# Designing a minibinder for Ribonuclease 3

The target is Ribonuclease 3 from Alphaproteobacteria: MKIKKATSLQTLEDRVGYKFNNPALLKQALTHASSTSKTGEHDNERLEFLGDRVLALLAADALMGAYPDADEGGLATRFNALVRRETCASIAQDIGLGPFLILADSEVRAGGRKKMAILADGCEALMGALYLDGGLSAVGCFFAANWSGRIEDLTTPPQDAKTALQEWSQGQGLPAPYYRVIERQGPDHKPEFRIEVSLPDLASSVGRGASKKVAEREAALAMLVREGVWSKEHLKP

The starting binder is: MSAREVLEEARRELREVPMDAADLRAYMKRVRFLMERLKRMIFNGEDVEEARQLLQRAPEAYLAAQRRLGQQ

Predicted structure:
């Protein structure tokens, strides 16, 4: 039979994967400014300040290793996705942080335990507390446990290559790219298409795929990379 | 994969981090998958004591593999 202790601090420590040496730091990370405005107790804002910078360091360091072929722009786009408020709030939701937050009653009634901004700030404050209590090792483990999948999911370009090529050609004053099937191979149930994409006065590019749509995307991708519109990191190894 | 199977696999995978670069990337993916399962078990109150102990170890193994991969 399962027994859930929803608000015990040990329950949160179990989900975080770290037991605090100084439990007061964990309590401070959980303490929203709404609950301390009249008492002078320490809220989580200083810990959030620290945690924001710790997260930035860990995210940047991880991206340097995971995407060695990315230029600064590609690193910056991925970095923003890892550290943005929505991501921090998602991590807070995954560990069930909301029920542990210490808020004023009015903030609770306003739905504060589910507010993205409060959850995101709490996540960063928790990281600040982990750093102070256990150093880069402790917060690094928390980061690895919760961000590693999100880092791996950033391998695919967020924008469709056909759309990007069309937008680029229009910006250059060129007509829309022209796609032509130049070869079809294989049995009808497993075809392979080779598709050429053309623009005036540019060498064409070829893409392959199991469908015309896939082959067109690959052709557009090849042209975008060749023309320097996209970095080589968009190419599959 | 049952809770018991997750615990058994995690115990096995966490004994030793591979040395060879060809194994390290796959190992990191397997450990990441196990970390997600351990987190879910802890959240749901399933085998919390052992799942917590393994979740304390798994990120260290992941990071050790990552450092080893970066040195090659």
């Amino acid at each position: 039979m399962k027994i859930k202790k929803a608000t015990s601090l040990q329950t949160l420590e179990d989900r975080v994967g770290y037991k605090f040496n100084n439990p007061a730091l964990l309590k401070q990370a959980l303490t929203h400014a709404s609950s301390t405005s009249k008492t002078g107790e320490h809220d989580n804002e200083r810990l959030e300040f620290l945690g924001d910078r710790v997260l930035a360091l860990l995210a940047a360091d991880a991206l340097m290793g995971a995407y060695p072929d990315a230029d600064e722009g590609g690193l910056a786009t991925r970095f923003n996705a890892l550290v943005r408020r929505e991501t921090c709030a998602s991590i807070a939701q995954d560990i069930g942080l909301g029920p542990f937050l210490i808020l004023a009653d009015s903030e609770v009634r306003a739905g504060g335990r589910k507010k993205m901004a409060i959850l995101a700030d709490g996540c960063e404050a928790l990281m600040g507390a982990l750093y102070l209590d256990g150093g880069l090792s402790a917060v690094g483990c928390f980061f690895a446990a919760n961000w590693s999948g999100r880092i791996e999911d950033l391998t695919t370009p967020p924008q469709d290559a056909k759309t990007a090529l069309q937008e680029w050609s229009q910006g250059q004053g060129l007509p829309a790219p022209y796609y032509r099937v130049i070869e079809r191979q294989g049995p009808d149930h497993k075809p392979e298409f080779r598709i050429e994409v053309s623009l005036p006065d540019l060498a064409s590019s070829v893409g392959r795929g199991a469908s015309k749509k896939v082959a067109e995307r690959e052709a557009a991708l090849a042209m975008l990379v060749r023309e320097g519109v996209w970095s080589k990191e968009h190419l599959k190894p | 994969m049952s809770a018991r199977e997750v615990l058994e696999e995690a115990r096995r995978e966490l004994r030793e981090v591979p040395m060879d670069a060809a194994d390290l990337r796959a190992y990191m993916k397997r450990v990441r998958f196990l970390m997600e399962r351990l987190k879910r078990m802890i959240f749901n109150g399933e085998d919390v004591e052992e799942a917590r102990q393994l979740l304390q170890r798994a990120p260290e193994a992941y990071l050790a593999a990552q450092r080893r991969l970066g040195q090659q």

Every structure and effect on binding described here comes from computation, not experiment.

## Arg32Tyr and Met35Leu

Arg32Tyr with Met35Leu: keep or toss, binding-wise?

Prediction: Toss; binding worsens sharply. In the binder's second helix, Tyr32 still rests against target Ser148 and Gly149 but loses arginine's salt bridge to Glu152. Leu35, like methionine, touches target Ala145. The lost charge pair is a plausible cause, though neither mutation is tested alone.

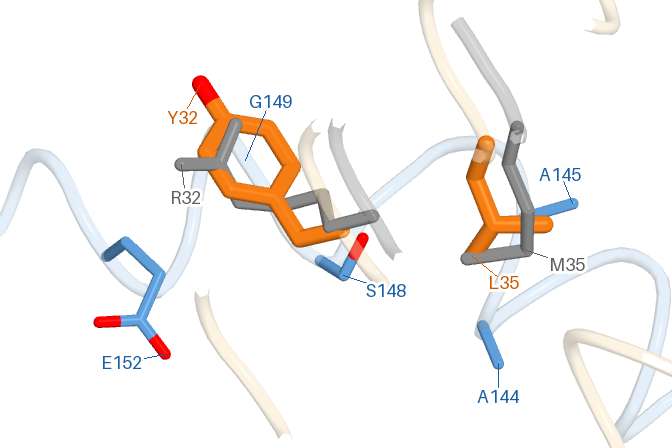
Arg32Tyr and Met35Leu near target Ala145, Ser148 and Glu152, with old side chains gray, new ones orange and target residues blue. Dashes in these pictures mark polar contacts in a single prediction; the discussion ignores those that don't recur across predictions.

## Glu36His, Phe43Arg and Leu55Glu

Could Glu36His, Phe43Arg and Leu55Glu weaken the interaction with the target?

Prediction: Yes, they likely weaken it greatly. In the starting binder, Phe43 lies against target Arg15, while Glu36 grazes Ala145 and Leu55 grazes Asp14, Arg15 and Gly17. The variant has no reliable docked structure, so the cause stays unclear.

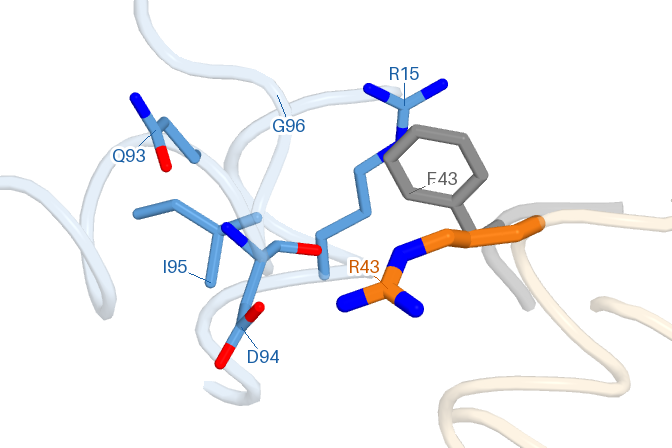
Phe43Arg near target Arg15 and Asp94, with the variant overlaid on the earlier pose.

## Glu36Gln and Gln56Asn

What happens to binding of the target when the binder carries Glu36Gln and Gln56Asn?

Prediction: Binding probably deteriorates badly. Gln36 loses glutamate's faint contact with target Ala145. In the third helix, Gln56 packs against target Gly17, whereas the shorter Asn56 only skims Gly17 and Tyr18. Lost reach or lost charge could be responsible.

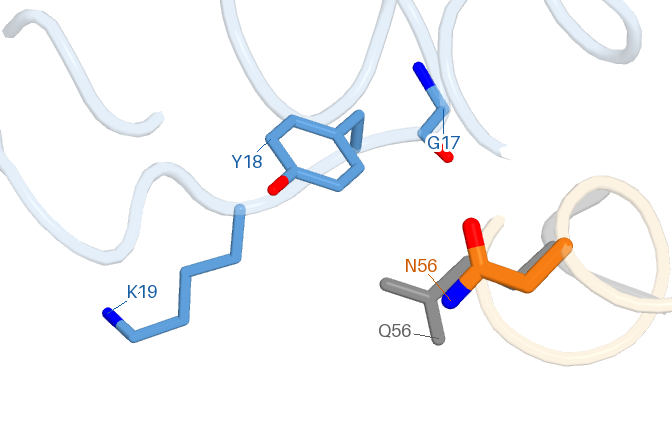
Gln56Asn beside target Gly17, Tyr18 and Lys19.

## Arg52Phe, Leu55Ile and Leu63Pro

Should we keep or toss Arg52Phe, Leu55Ile and Leu63Pro?

Prediction: Toss; binding falls steeply, and the variant cannot be placed with confidence. Phenylalanine cannot reproduce Arg52's salt bridge to target Asp14. Proline may distort the third helix where Leu63 meets target Cys141 and Ala144. Either could outweigh the change at the lightly engaged Leu55.

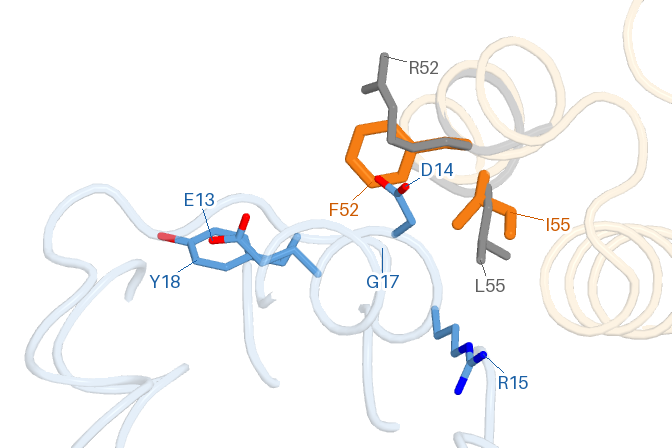
Arg52Phe and Leu55Ile near target Asp14 and Gly17, with the variant overlaid on the earlier pose.

## Phe43Arg

Could Phe43Arg alone weaken the interaction?

Prediction: Yes, it likely does. Phenylalanine packs against target Arg15, but Arg43 only brushes Arg15 and Asp94. Here it seems to give up packing and approach another positive charge without finding a firm partner.

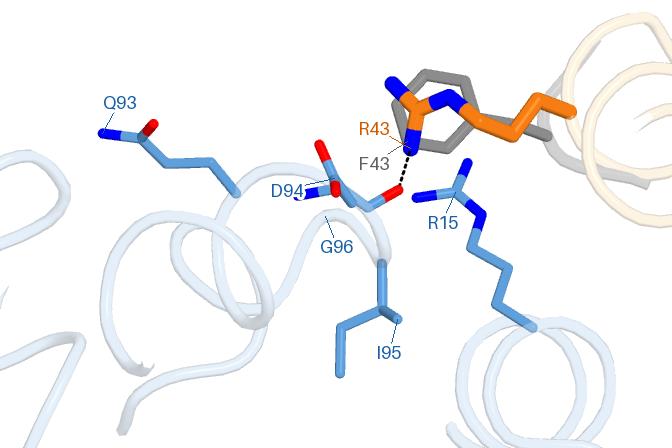
Phe43Arg beside target Arg15 and Asp94.

## Lys29Gly, Lys39Pro and Ile42Ala

What happens to binding with Lys29Gly, Lys39Pro and Ile42Ala?

Prediction: Binding probably deteriorates severely, and no dependable pose emerges. In the starting binder, Lys29 grazes target Glu152, Lys39 hydrogen-bonds to Asn146 and the Ala145 backbone, and Ile42 covers Asp14 and Arg15. All the replacements are shorter, and glycine and proline may also destabilize the second helix.

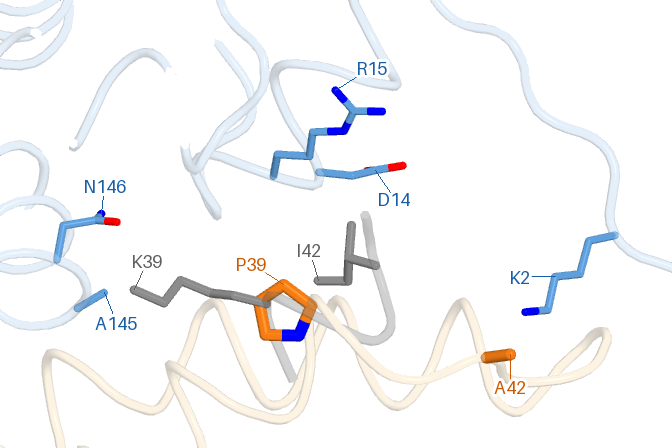
Lys39Pro and Ile42Ala near target Asp14, Arg15, Ala145 and Asn146, with the variant overlaid on the earlier pose.

## Glu36Leu

Glu36Leu: keep or toss?

Prediction: Toss; binding worsens greatly. Glutamate only grazes target Ala145, and leucine makes no lasting contact, which hardly explains so large a drop. Every variant replacing Glu36 fares poorly, so its charge may matter indirectly.

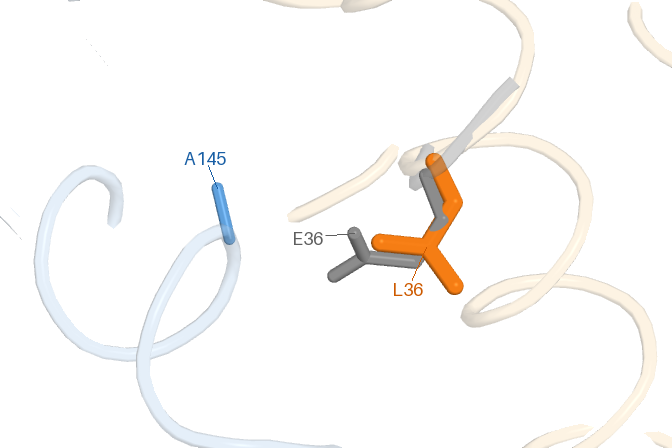
Glu36Leu near target Ala145.

## Gln66Ile

Could Gln66Ile weaken the interaction?

Prediction: Unlikely; it should strengthen it. Gln66, late in the third helix, has no stable partner, whereas isoleucine packs against target Ala62 and Gly65. These small residues plausibly leave room for a hydrophobic side chain.

Binder Arg25 and Tyr62 also gain hydrogen bonds to the backbones of target Ala66 and Ser148, respectively, although the Lys39 bond to target Asn146 and the Leu63 contact with Cys141 disappear. This variant becomes the current lead.

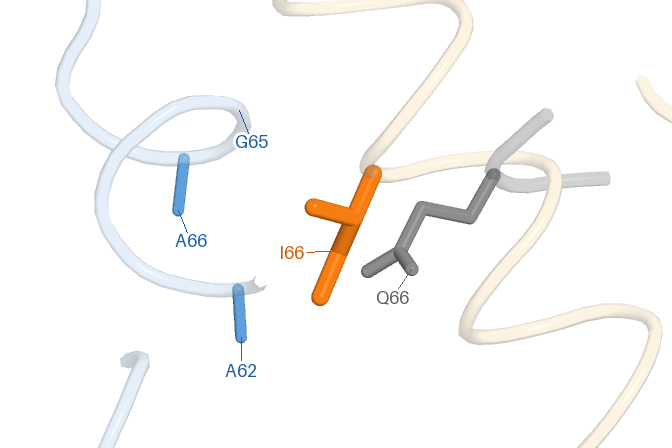
Gln66Ile beside target Ala62, Gly65 and Ala66.

## Leu69Val

What happens to binding when the current lead carries Leu69Val?

Prediction: Binding probably stays level. Both side chains skim target Gly65 and Ala66, and valine also brushes Pro68. Binder Leu63 loses contact with target Gly140 at little apparent cost. Leu69 stays.

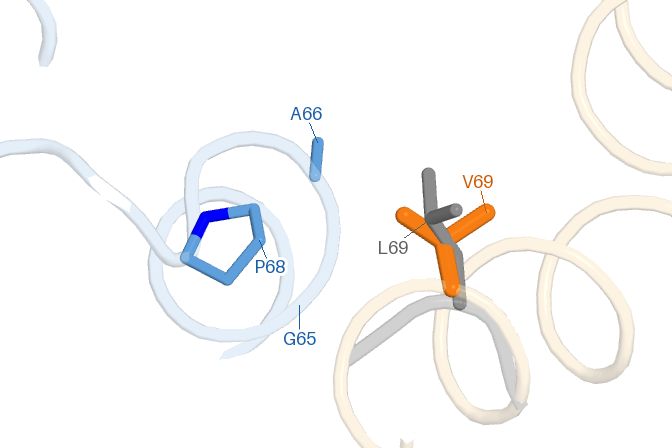
Leu69Val near target Gly65, Ala66 and Pro68.

## Ile42Glu and Pro59Leu

Are Ile42Glu and Pro59Leu a pair to keep or toss?

Prediction: Toss; binding drops heavily, with no trustworthy pose. Glutamate would put a negative charge where Ile42 meets the acidic target Asp14. Leucine may crowd the spot where Pro59 fits against target Cys141 and Ala145. Both explanations remain tentative.

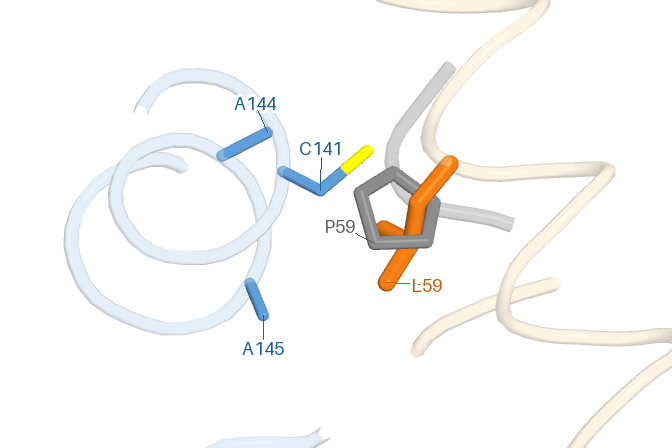
Pro59Leu near target Cys141 and Ala145, with the variant overlaid on the earlier pose.

## Arg67Glu

Could Arg67Glu weaken the interaction?

Prediction: Unlikely; it should stay similar. Neither side chain at this third-helix position steadily touches the target, which may be why reversing the charge is tolerated. The current lead retains Arg67.

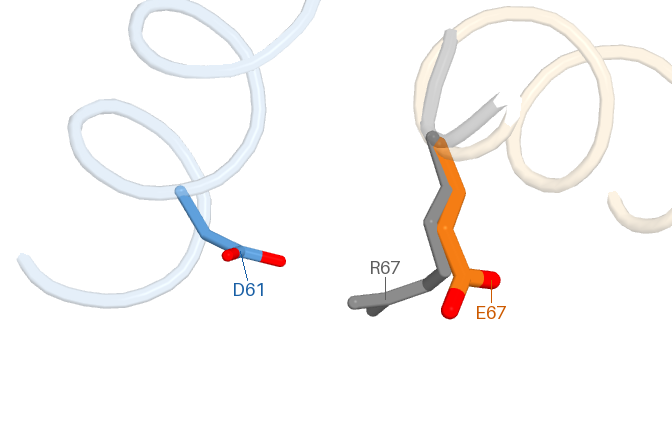
Arg67Glu near target Asp61.

## Val17Thr and Pro59Ala

What happens to binding with Val17Thr and Pro59Ala?

Prediction: Binding probably improves. Binder position 17, in a loop, stays clear of the target. Ala59 keeps proline's contact with target Cys141 but not Ala145. Binder Met35 now packs against target Ala144, Arg52 against Gly17, and Leu55 against Ala145.

Small, helix-friendly alanine may let the helix settle better, though Thr17 could also contribute. Both mutations join the current lead.

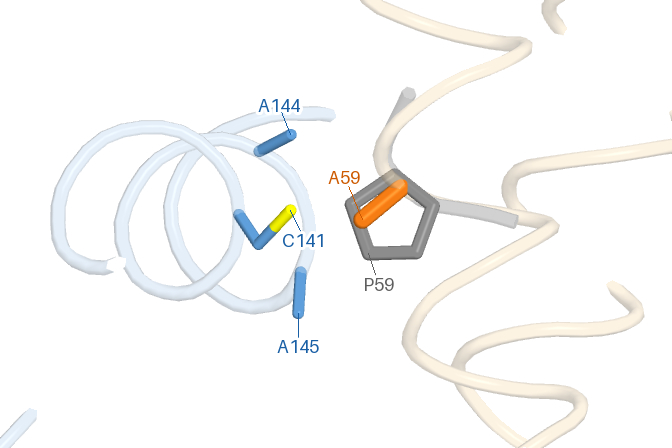
Pro59Ala beside target Cys141, Ala144 and Ala145.

## Lys39Pro and Arg52His

Lys39Pro with Arg52His: keep or toss?

Prediction: Toss; binding worsens substantially. Pro39 loses lysine's packing and backbone hydrogen bond at target Ala145. His52 still touches target Gly17 and escapes arginine's closeness to the positive Lys19, but forfeits the Asp14 salt bridge. Binder Val48, Leu55 and Glu60 lose contacts too, suggesting a broader loosening.

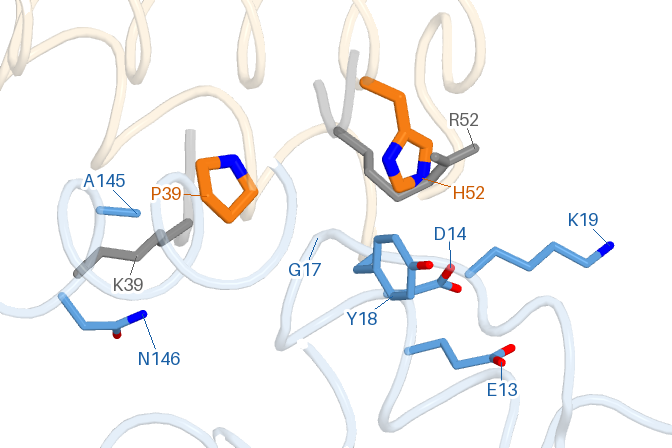
Arg52His and Lys39Pro near target Asp14, Gly17, Lys19 and Ala145.

## Ala10Leu, Pro18Glu and Phe43Arg

Could Ala10Leu, Pro18Glu and Phe43Arg weaken the interaction?

Prediction: Unlikely; they should strengthen it. Binder positions 10, in the first helix, and 18, in a loop, have no steady target contact before or after. Arg43 trades phenylalanine's packing on target Arg15 for a hydrogen bond to the Asp94 backbone, despite Arg15's nearby positive charge. Binder Leu69 also settles against target Ala66.

Phe43Arg alone is unfavorable in the starting binder, so either its value depends on context or its companions outweigh its cost. All three enter the current lead.

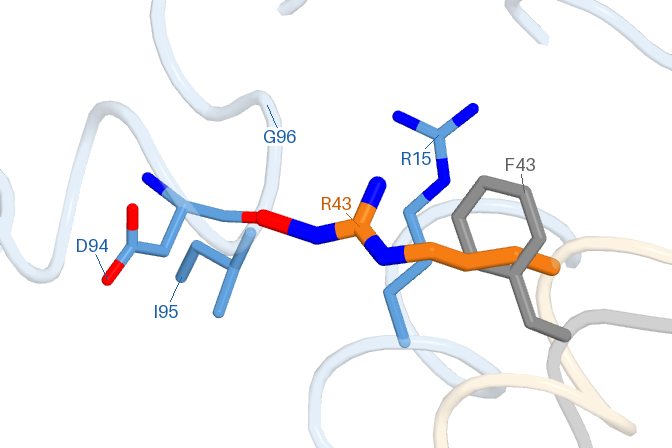
Phe43Arg near target Arg15 and Asp94, with the old binder overlaid on the new pose.

## Arg25Glu and Met35Phe

What happens to binding with Arg25Glu and Met35Phe?

Prediction: Binding probably deteriorates. Glu25 cannot donate arginine's hydrogen bond to the target Ala66 backbone. Phe35 keeps methionine's contacts with target Ala144 and Ala145 and adds Ser148. The lost bond may outweigh that packing, or the ring may fit poorly. Neither mutation is kept.

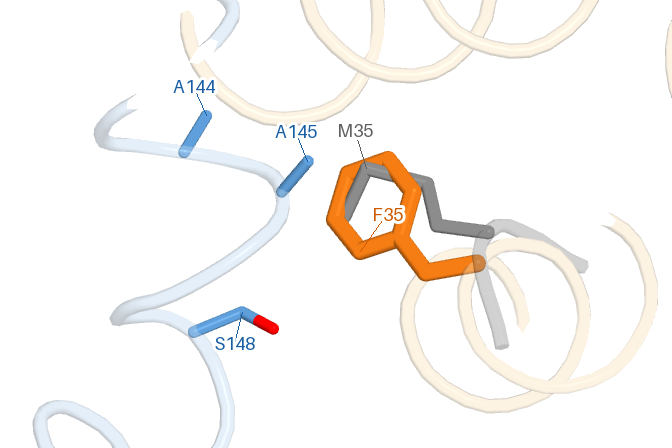
Met35Phe beside target Ala144, Ala145 and Ser148.

## The final design

The best design carries Ala10Leu, Val17Thr, Pro18Glu, Phe43Arg, Pro59Ala and Gln66Ile. It is predicted to bind far better than the starting binder, through a confidently modelled interface.

Its sequence is: MSAREVLEELRRELRETEMDAADLRAYMKRVRFLMERLKRMIRNGEDVEEARQLLQRAAEAYLAAIRRLGQQ

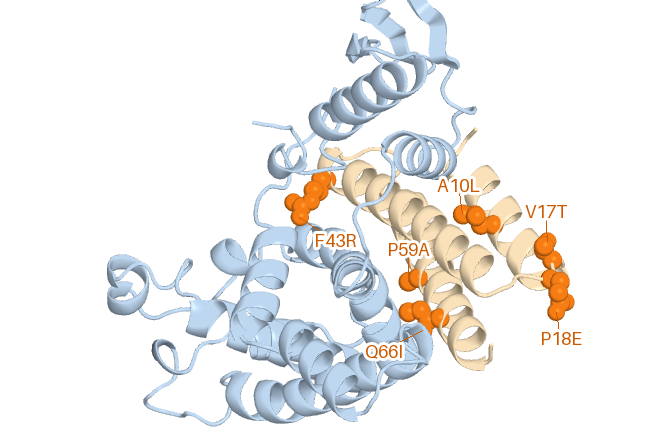
The final complex, with the target pale blue, the binder pale orange and side chains that differ from the start as orange spheres.

## What this target wants

The predictions favor nonpolar side chains against the target's small helical residues: binder Met35, Leu55, Ala59 and Leu63 along target Gly140 to Ala145, and Ile66 against Ala62 and Gly65. Ile66 is the only gain traced to a single mutation. Binder Ile42 and Val48 cover target Asp14, while Phe33 meets Glu167, Trp168 and Val229, though Phe33 and Val48 are never varied.

Around this packing, they favor long, positive side chains. Binder Arg32 and Arg52 pair with target Glu152 and Asp14, while Arg25 and Lys39 hydrogen-bond to the backbones of Ala66 and Ala145. Arg43 reaches the target Asp94 backbone, but its benefit is uncertain.

They argue against removing those salt bridges, replacing Glu36, or introducing proline into the contact helices. More tentatively, they disfavor an acid at binder position 42 and bulk at 59. Peripheral binder positions 67 and 69 appear more forgiving.